# Swaps in a nanobody designed against an actinomycete acyl carrier protein

The target was an acyl carrier protein from Actinomycetes, a member of a family that carries growing acyl chains between biosynthetic enzymes.

Target sequence: MSDTAIDTSAEAIADWLTGRVAYYLDRPADELRPDVKLVEYGLDSVYGMSIITEIEDRYDLELESTLAWDHPTIGAITAYLHGLVGQR

Starting nanobody (VHH) sequence: QVQLVESGGGLVQPGGSLRLSCVASGFTISDSIMNWFRQAPGKEREFVAGVIVALNYTYYADSVKGRFTVSRDDAKNTVYLQMNSLKPEDTGVYYCKRDYLRDGPDLWGQGTQVTVSS

Computed backbone of the complex, before any changes:
Amino acid sequence: MSDTAIDTSAEAIADWLTGRVAYYLDRPADELRPDVKLVEYGLDSVYGMSIITEIEDRYDLELESTLAWDHPTIGAITAYLHGLVGQR
Amino acid sequence: QVQLVESGGGLVQPGGSLRLSCVASGFTISDSIMNWFRQAPGKEREFVAGVIVALNYTYYADSVKGRFTVSRDDAKNTVYLQMNSLKPEDTGVYYCKRDYLRDGPDLWGQGTQVTVSS
């Protein structure tokens, strides 16, 4: 029997990521939409790097520092991560 | 050549239902975030509902949650908005919008009028 793993479904990734973004923005998570660019919420590059580090630790991934530039929304990051974890 | 065309709007009494369609041409919706917005006269365009198509992950504005449902038919390259329990406050022009999963230009449809009135 395998170890219990982190849920890697699209819904689980989206929900987790939304919560982390909300934490760094000091906003309620239910105010965030997956289609809005993170810079429009005021997320700065320092917190963007912190989020990248958290993603790497949680999903055991190696990510480029340009993640938020290439995937500027929660929806885009979720889709990208879901694809990466599915490849493993 | 790329375009979105909305349809299905109309006049309906409070409590009624409508189903809006958004047909995409010139691209496949599977790589997109597809959103519905609406605009009442004299007001700014506001978000209604959306879907990350590749993931079938849907999300809704609080004002429509539980009453509206987004769905899609990939074979017809179409996104739907099922609107139930309509209220006069839902009146407006409803727009379909494409956002890419990666950065790209916005694409809007021309809109379809929904009027909820006695």

The site combined a helical surface (A10, E11, A14, G75, T78, A79, H82) with a charged loop (R33, P34, D35, K37). Residues are numbered sequentially along each chain, without an antibody scheme. All structures and outcomes came from computational prediction of the interface, and none was measured. Each design was compared with the parent sequence, meaning the best obtained up to that point.

## Design 1: L55→V

L55→V was predicted to be neutral for binding. In the binder's CDR2, leucine lay against target A10, T78, A79 and H82, while the shorter valine reached only A10 and H82. The other contacts apparently contributed little, and the parent sequence was kept.

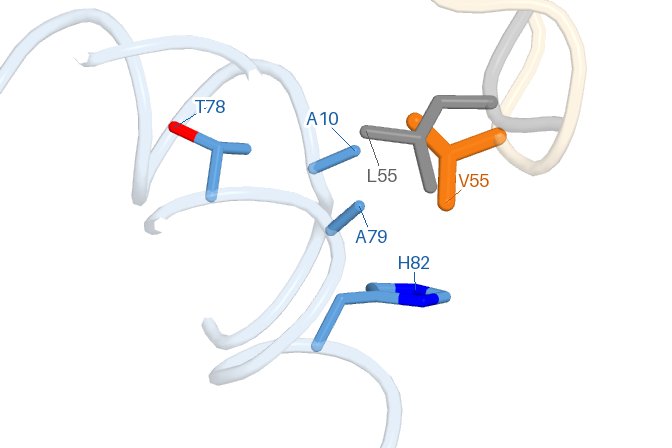
L55→V beside target A10, T78, A79 and H82, with the old side chain gray, the new one orange and target residues blue. The close-ups each come from a single predicted structure, whose polar contacts are dashed; only those that persist from model to model count as bonds in the text.

## Design 2: Y59→I

Following Y59→I, the complex showed impaired predicted binding, and the swap was dropped. The CDR2 tyrosine had rested on target P34, whereas the isoleucine variant could not be placed reliably. Aromatic rings stack well against proline, which a branched aliphatic chain may not reproduce.

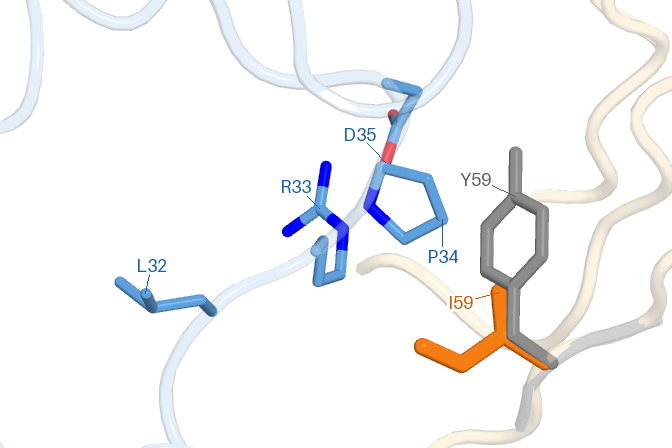
Y59→I laid onto the parent pose, with target L32, R33, P34 and D35.

## Design 3: Y59→E

Had Y59→E been adopted, the target would have been held more weakly, according to the prediction. No dependable pose emerged. Glutamate removed the ring that met target P34 and may also have brought negative charge near target D35.

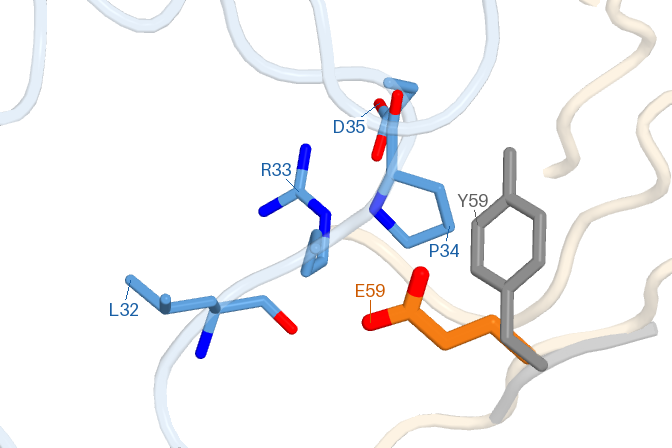
Y59→E laid onto the parent pose, with target L32, R33, P34 and D35.

## Design 4: Y59→R

Y59→R was computed to be unfavorable for binding and was discarded. Its placement was also uncertain. Since hydrophobic, acidic and basic replacements all fared worse, loss of the tyrosine against target P34 was a likelier explanation than charge alone.

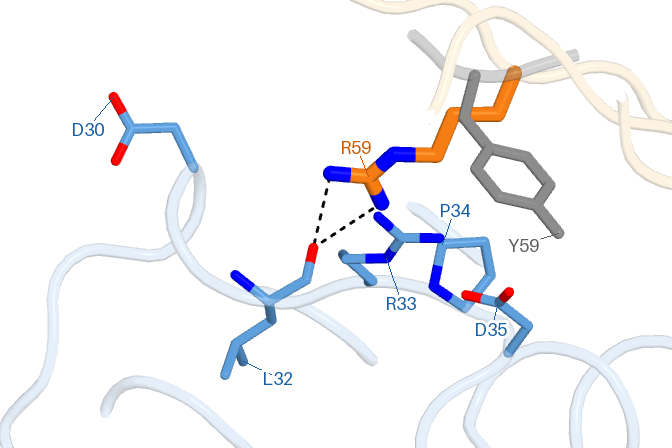
Y59→R with target D30, L32, R33, P34 and D35.

## Design 5: D103→G

After D103→G, modelled binding was impaired, so the parent sequence stood. This CDR3 aspartate had formed a salt bridge with target K37, which glycine cannot do. Lost charge pairing or a looser loop could have been responsible, but the pose was too uncertain to distinguish them.

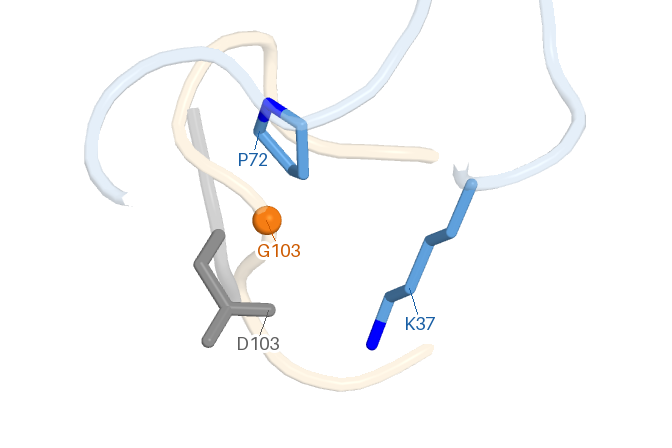
D103→G with target K37 and P72.

## Design 6: Y57→V

With Y57→V, the target was expected to be held more weakly, and the swap was rejected. The CDR2 tyrosine had covered target E11 and A14. The variant gave no trustworthy pose, but valine was plausibly too short to span this helical patch.

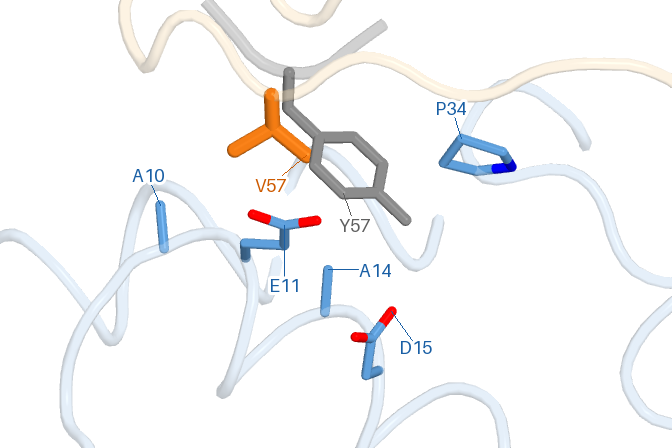
Y57→V with target A10, E11, A14, D15 and P34.

## Design 7: Y57→R

Y57→R was unfavorable for predicted binding and was not retained. Arginine could in principle pair with target E11 or D15, yet no reliable arrangement was found. A flexible, charged chain may have been a poor substitute for a flat ring over E11 and A14.

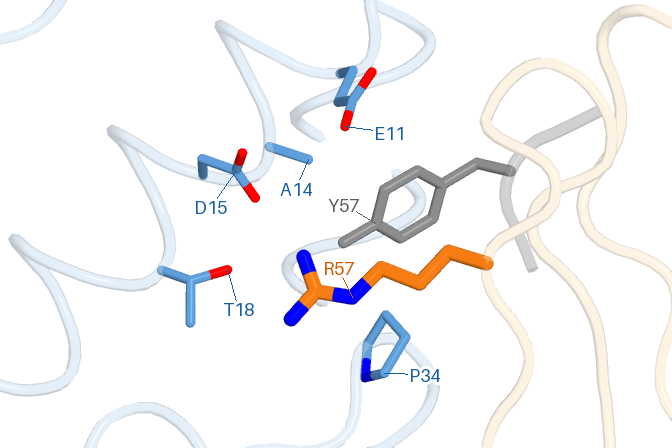
Y57→R with target E11, A14, D15, T18 and P34.

## Design 8: Y57→F

Following Y57→F, computed binding was impaired, and the parent sequence remained. Phenylalanine preserved the ring that had met target E11 and A14, removing only the hydroxyl, yet the pose became uncertain. The starting contacts included no hydrogen bond from this tyrosine and did not explain the result.

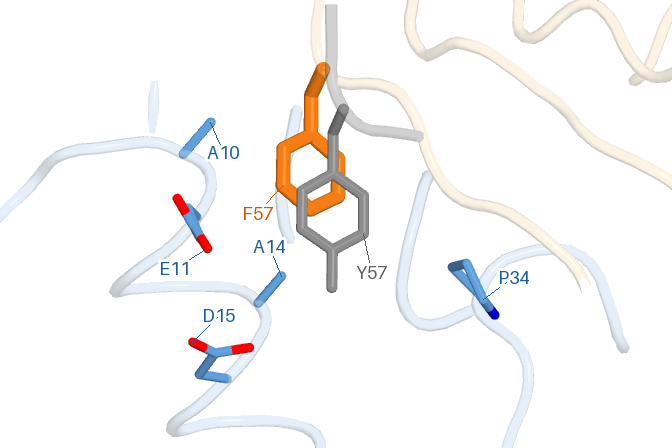
Y57→F with target A10, E11, A14, D15 and P34.

## Design 9: L101→F

Adopting L101→F would have loosened the predicted hold on the target, so it was set aside. The CDR3 leucine had contacted target A79. The variant lacked a convincing pose, possibly because a larger, rigid ring fitted this helical surface less well.

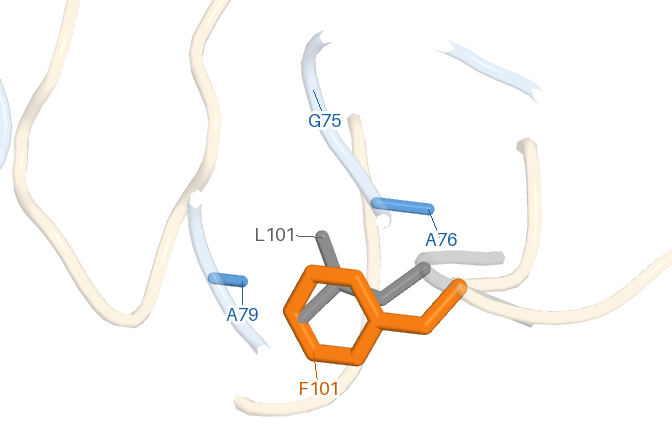
L101→F with target G75, A76 and A79.

## Design 10: D99→V

D99→V was predicted to be strongly favorable for binding, and this design became the parent sequence. The CDR3 aspartate had sat close to target D35, pairing two negative charges. Valine contacted D35 without that repulsion, which probably accounted for the gain. Elsewhere, binder Y59 gained a hydrogen bond to D35, and binder L101 shifted from target A79 to A76.

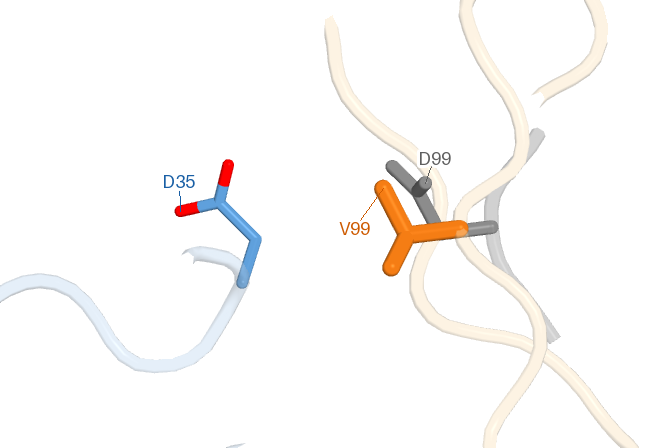
D99→V with target D35.

## Design 11: L55→V

Following L55→V in the V99 background, predicted binding was essentially unchanged, and leucine was kept. Valine again retained target A10 and H82 while giving up T78 and A79. The hydrogen bond from binder Y59 to target D35 also disappeared, suggesting that it mattered little.

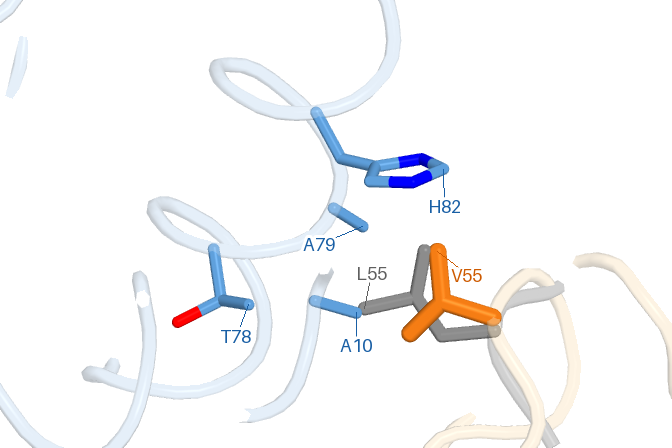
L55→V with target A10, T78, A79 and H82.

## Design 12: P105→S

With P105→S adopted, the target was predicted to be held more tightly, and the swap joined V99 in the parent sequence. The CDR3 proline had made no consistent target contact, and serine only grazed target K37. Binder Y59 lost its hydrogen bond to target D35, and binder R102 lost contact with target H71. These changes did not explain the gain, although removing proline's backbone constraint may have let the loop settle better.

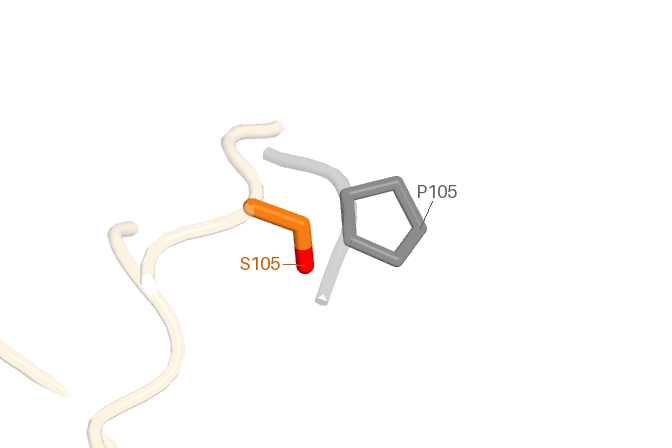
P105→S, with no target residue close enough to be drawn.

## Design 13: G104→Y

G104→Y was strongly unfavorable for modelled binding and was rejected. The CDR3 glycine had only brushed target K37 and P72. Tyrosine lay against target P72 and A76 and hydrogen-bonded to the backbone of target D70. Added contacts thus brought no net benefit, perhaps because the loop needed a conformation accessible to glycine.

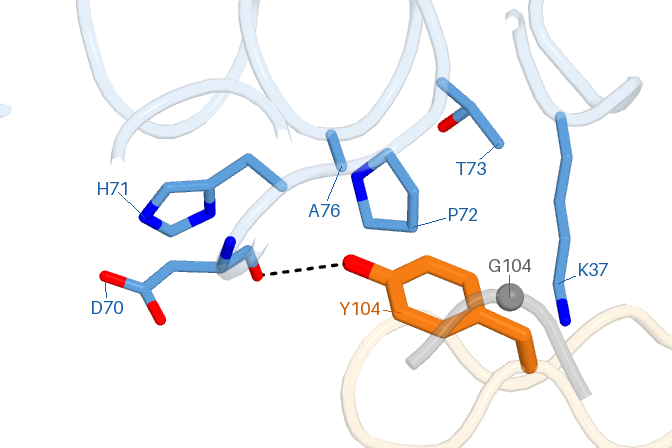
G104→Y with target K37, D70, H71, P72, T73 and A76.

## Design 14: V99→D

After the reversion V99→D, predicted binding was severely impaired, and valine was retained. Valine had made only light contact with target D35 in this parent sequence, yet restoring aspartate left no reliable pose. Its value therefore seemed to lie mainly in keeping negative charge away from D35.

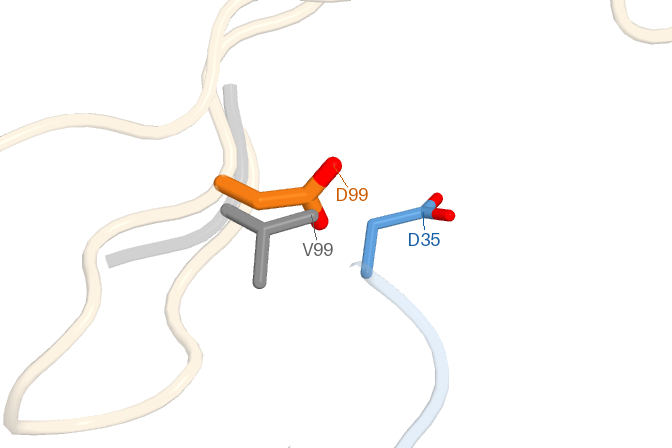
V99→D with target D35.

## Design 15: G104→S

Had G104→S been adopted, the computed hold on the target would have been much weaker. Serine leaned on target K37, where glycine had only skimmed K37 and P72. That small and large side chains both fared so poorly pointed to a backbone preference for glycine.

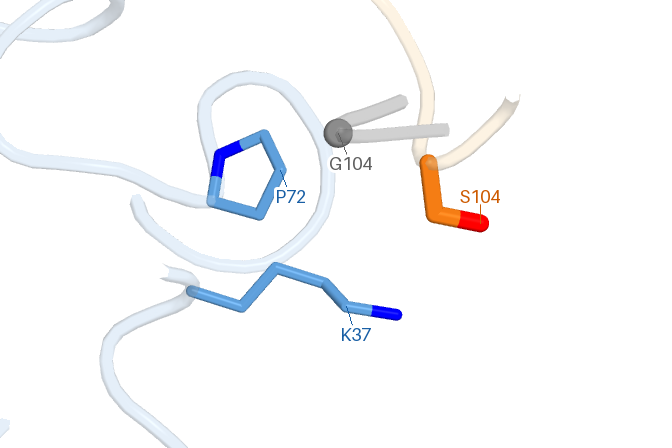
G104→S with target K37 and P72.

## Design 16: L101→Q

L101→Q was predicted to be strongly unfavorable for binding and was dropped. Glutamine contacted target A76 just as leucine had, but a polar amide is a poor partner for an alanine methyl group. Together with the phenylalanine result, this suggested a need for both nonpolar character and a leucine-like shape.

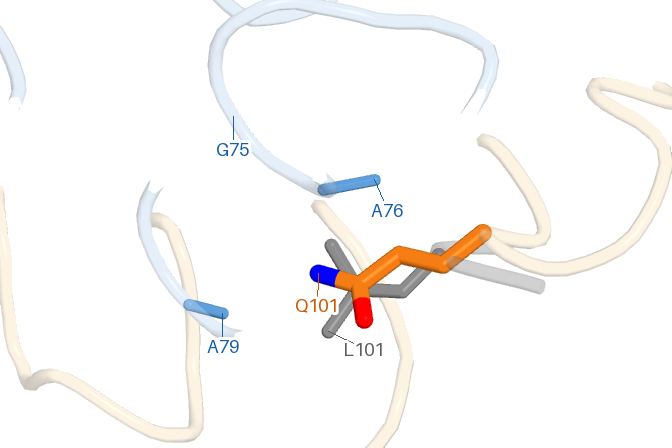
L101→Q with target G75, A76 and A79.

## Design 17: Y57→F

Following Y57→F in the V99/S105 background, predicted binding was about the same, and tyrosine was kept. Phenylalanine still covered target E11 and A14 but lost the hydrogen bond that tyrosine now made to target D15. Meanwhile, binder Y59 regained its hydrogen bond to target D35. The contrast with design 8 suggested that tolerance of this swap depended on the rest of the interface.

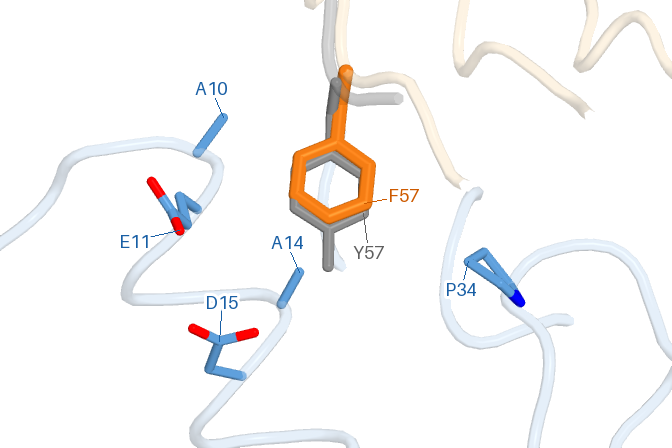
Y57→F with target A10, E11, A14, D15 and P34.

## Final sequence and target preferences

The best design carried D99→V and P105→S. Its predicted binding was far better than that of the starting nanobody, and its interface was modelled with confidence.

Final sequence: QVQLVESGGGLVQPGGSLRLSCVASGFTISDSIMNWFRQAPGKEREFVAGVIVALNYTYYADSVKGRFTVSRDDAKNTVYLQMNSLKPEDTGVYYCKRVYLRDGSDLWGQGTQVTVSS

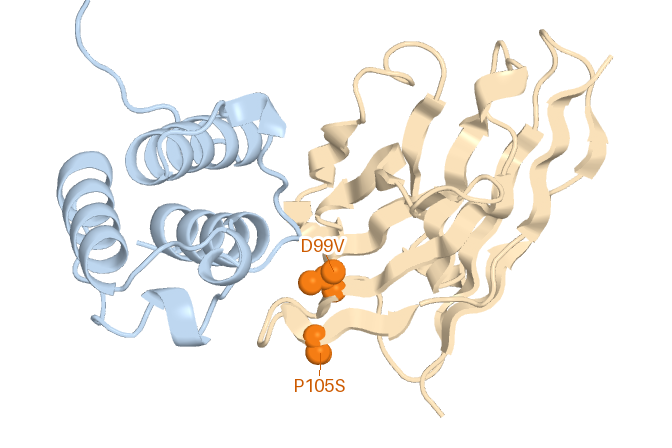
The final complex, with the target pale blue, the binder pale orange and the side chains that differ from the start as orange spheres.

At the target's charged loop, the predictions favored an uncharged valine at binder position 99, beside D35. In the final model, D35 also formed a hydrogen bond with binder N35 and a salt bridge with binder K97, although K97 lay near the like-charged target R33. Binder I33, F47 and I52 covered target R33, P34, D35 and G75. None of these five binder positions was varied.

The predictions also favored tyrosine at binder position 59 against target P34, an aromatic ring at 57 over E11 and A14, and leucine at 101 against A76. Position 55 accepted leucine or valine near A10 and H82. Within CDR3, glycine was preferred at 104 and serine over proline at 105. Aspartate was preferred to glycine at 103 in the starting sequence, although its salt bridge was not among the final contacts.

Overall, the predictions argued against negative charge beside target D35, nonaromatic residues at binder positions 57 and 59, a polar or bulkier residue at 101, and a side chain at 104, even one that added contacts.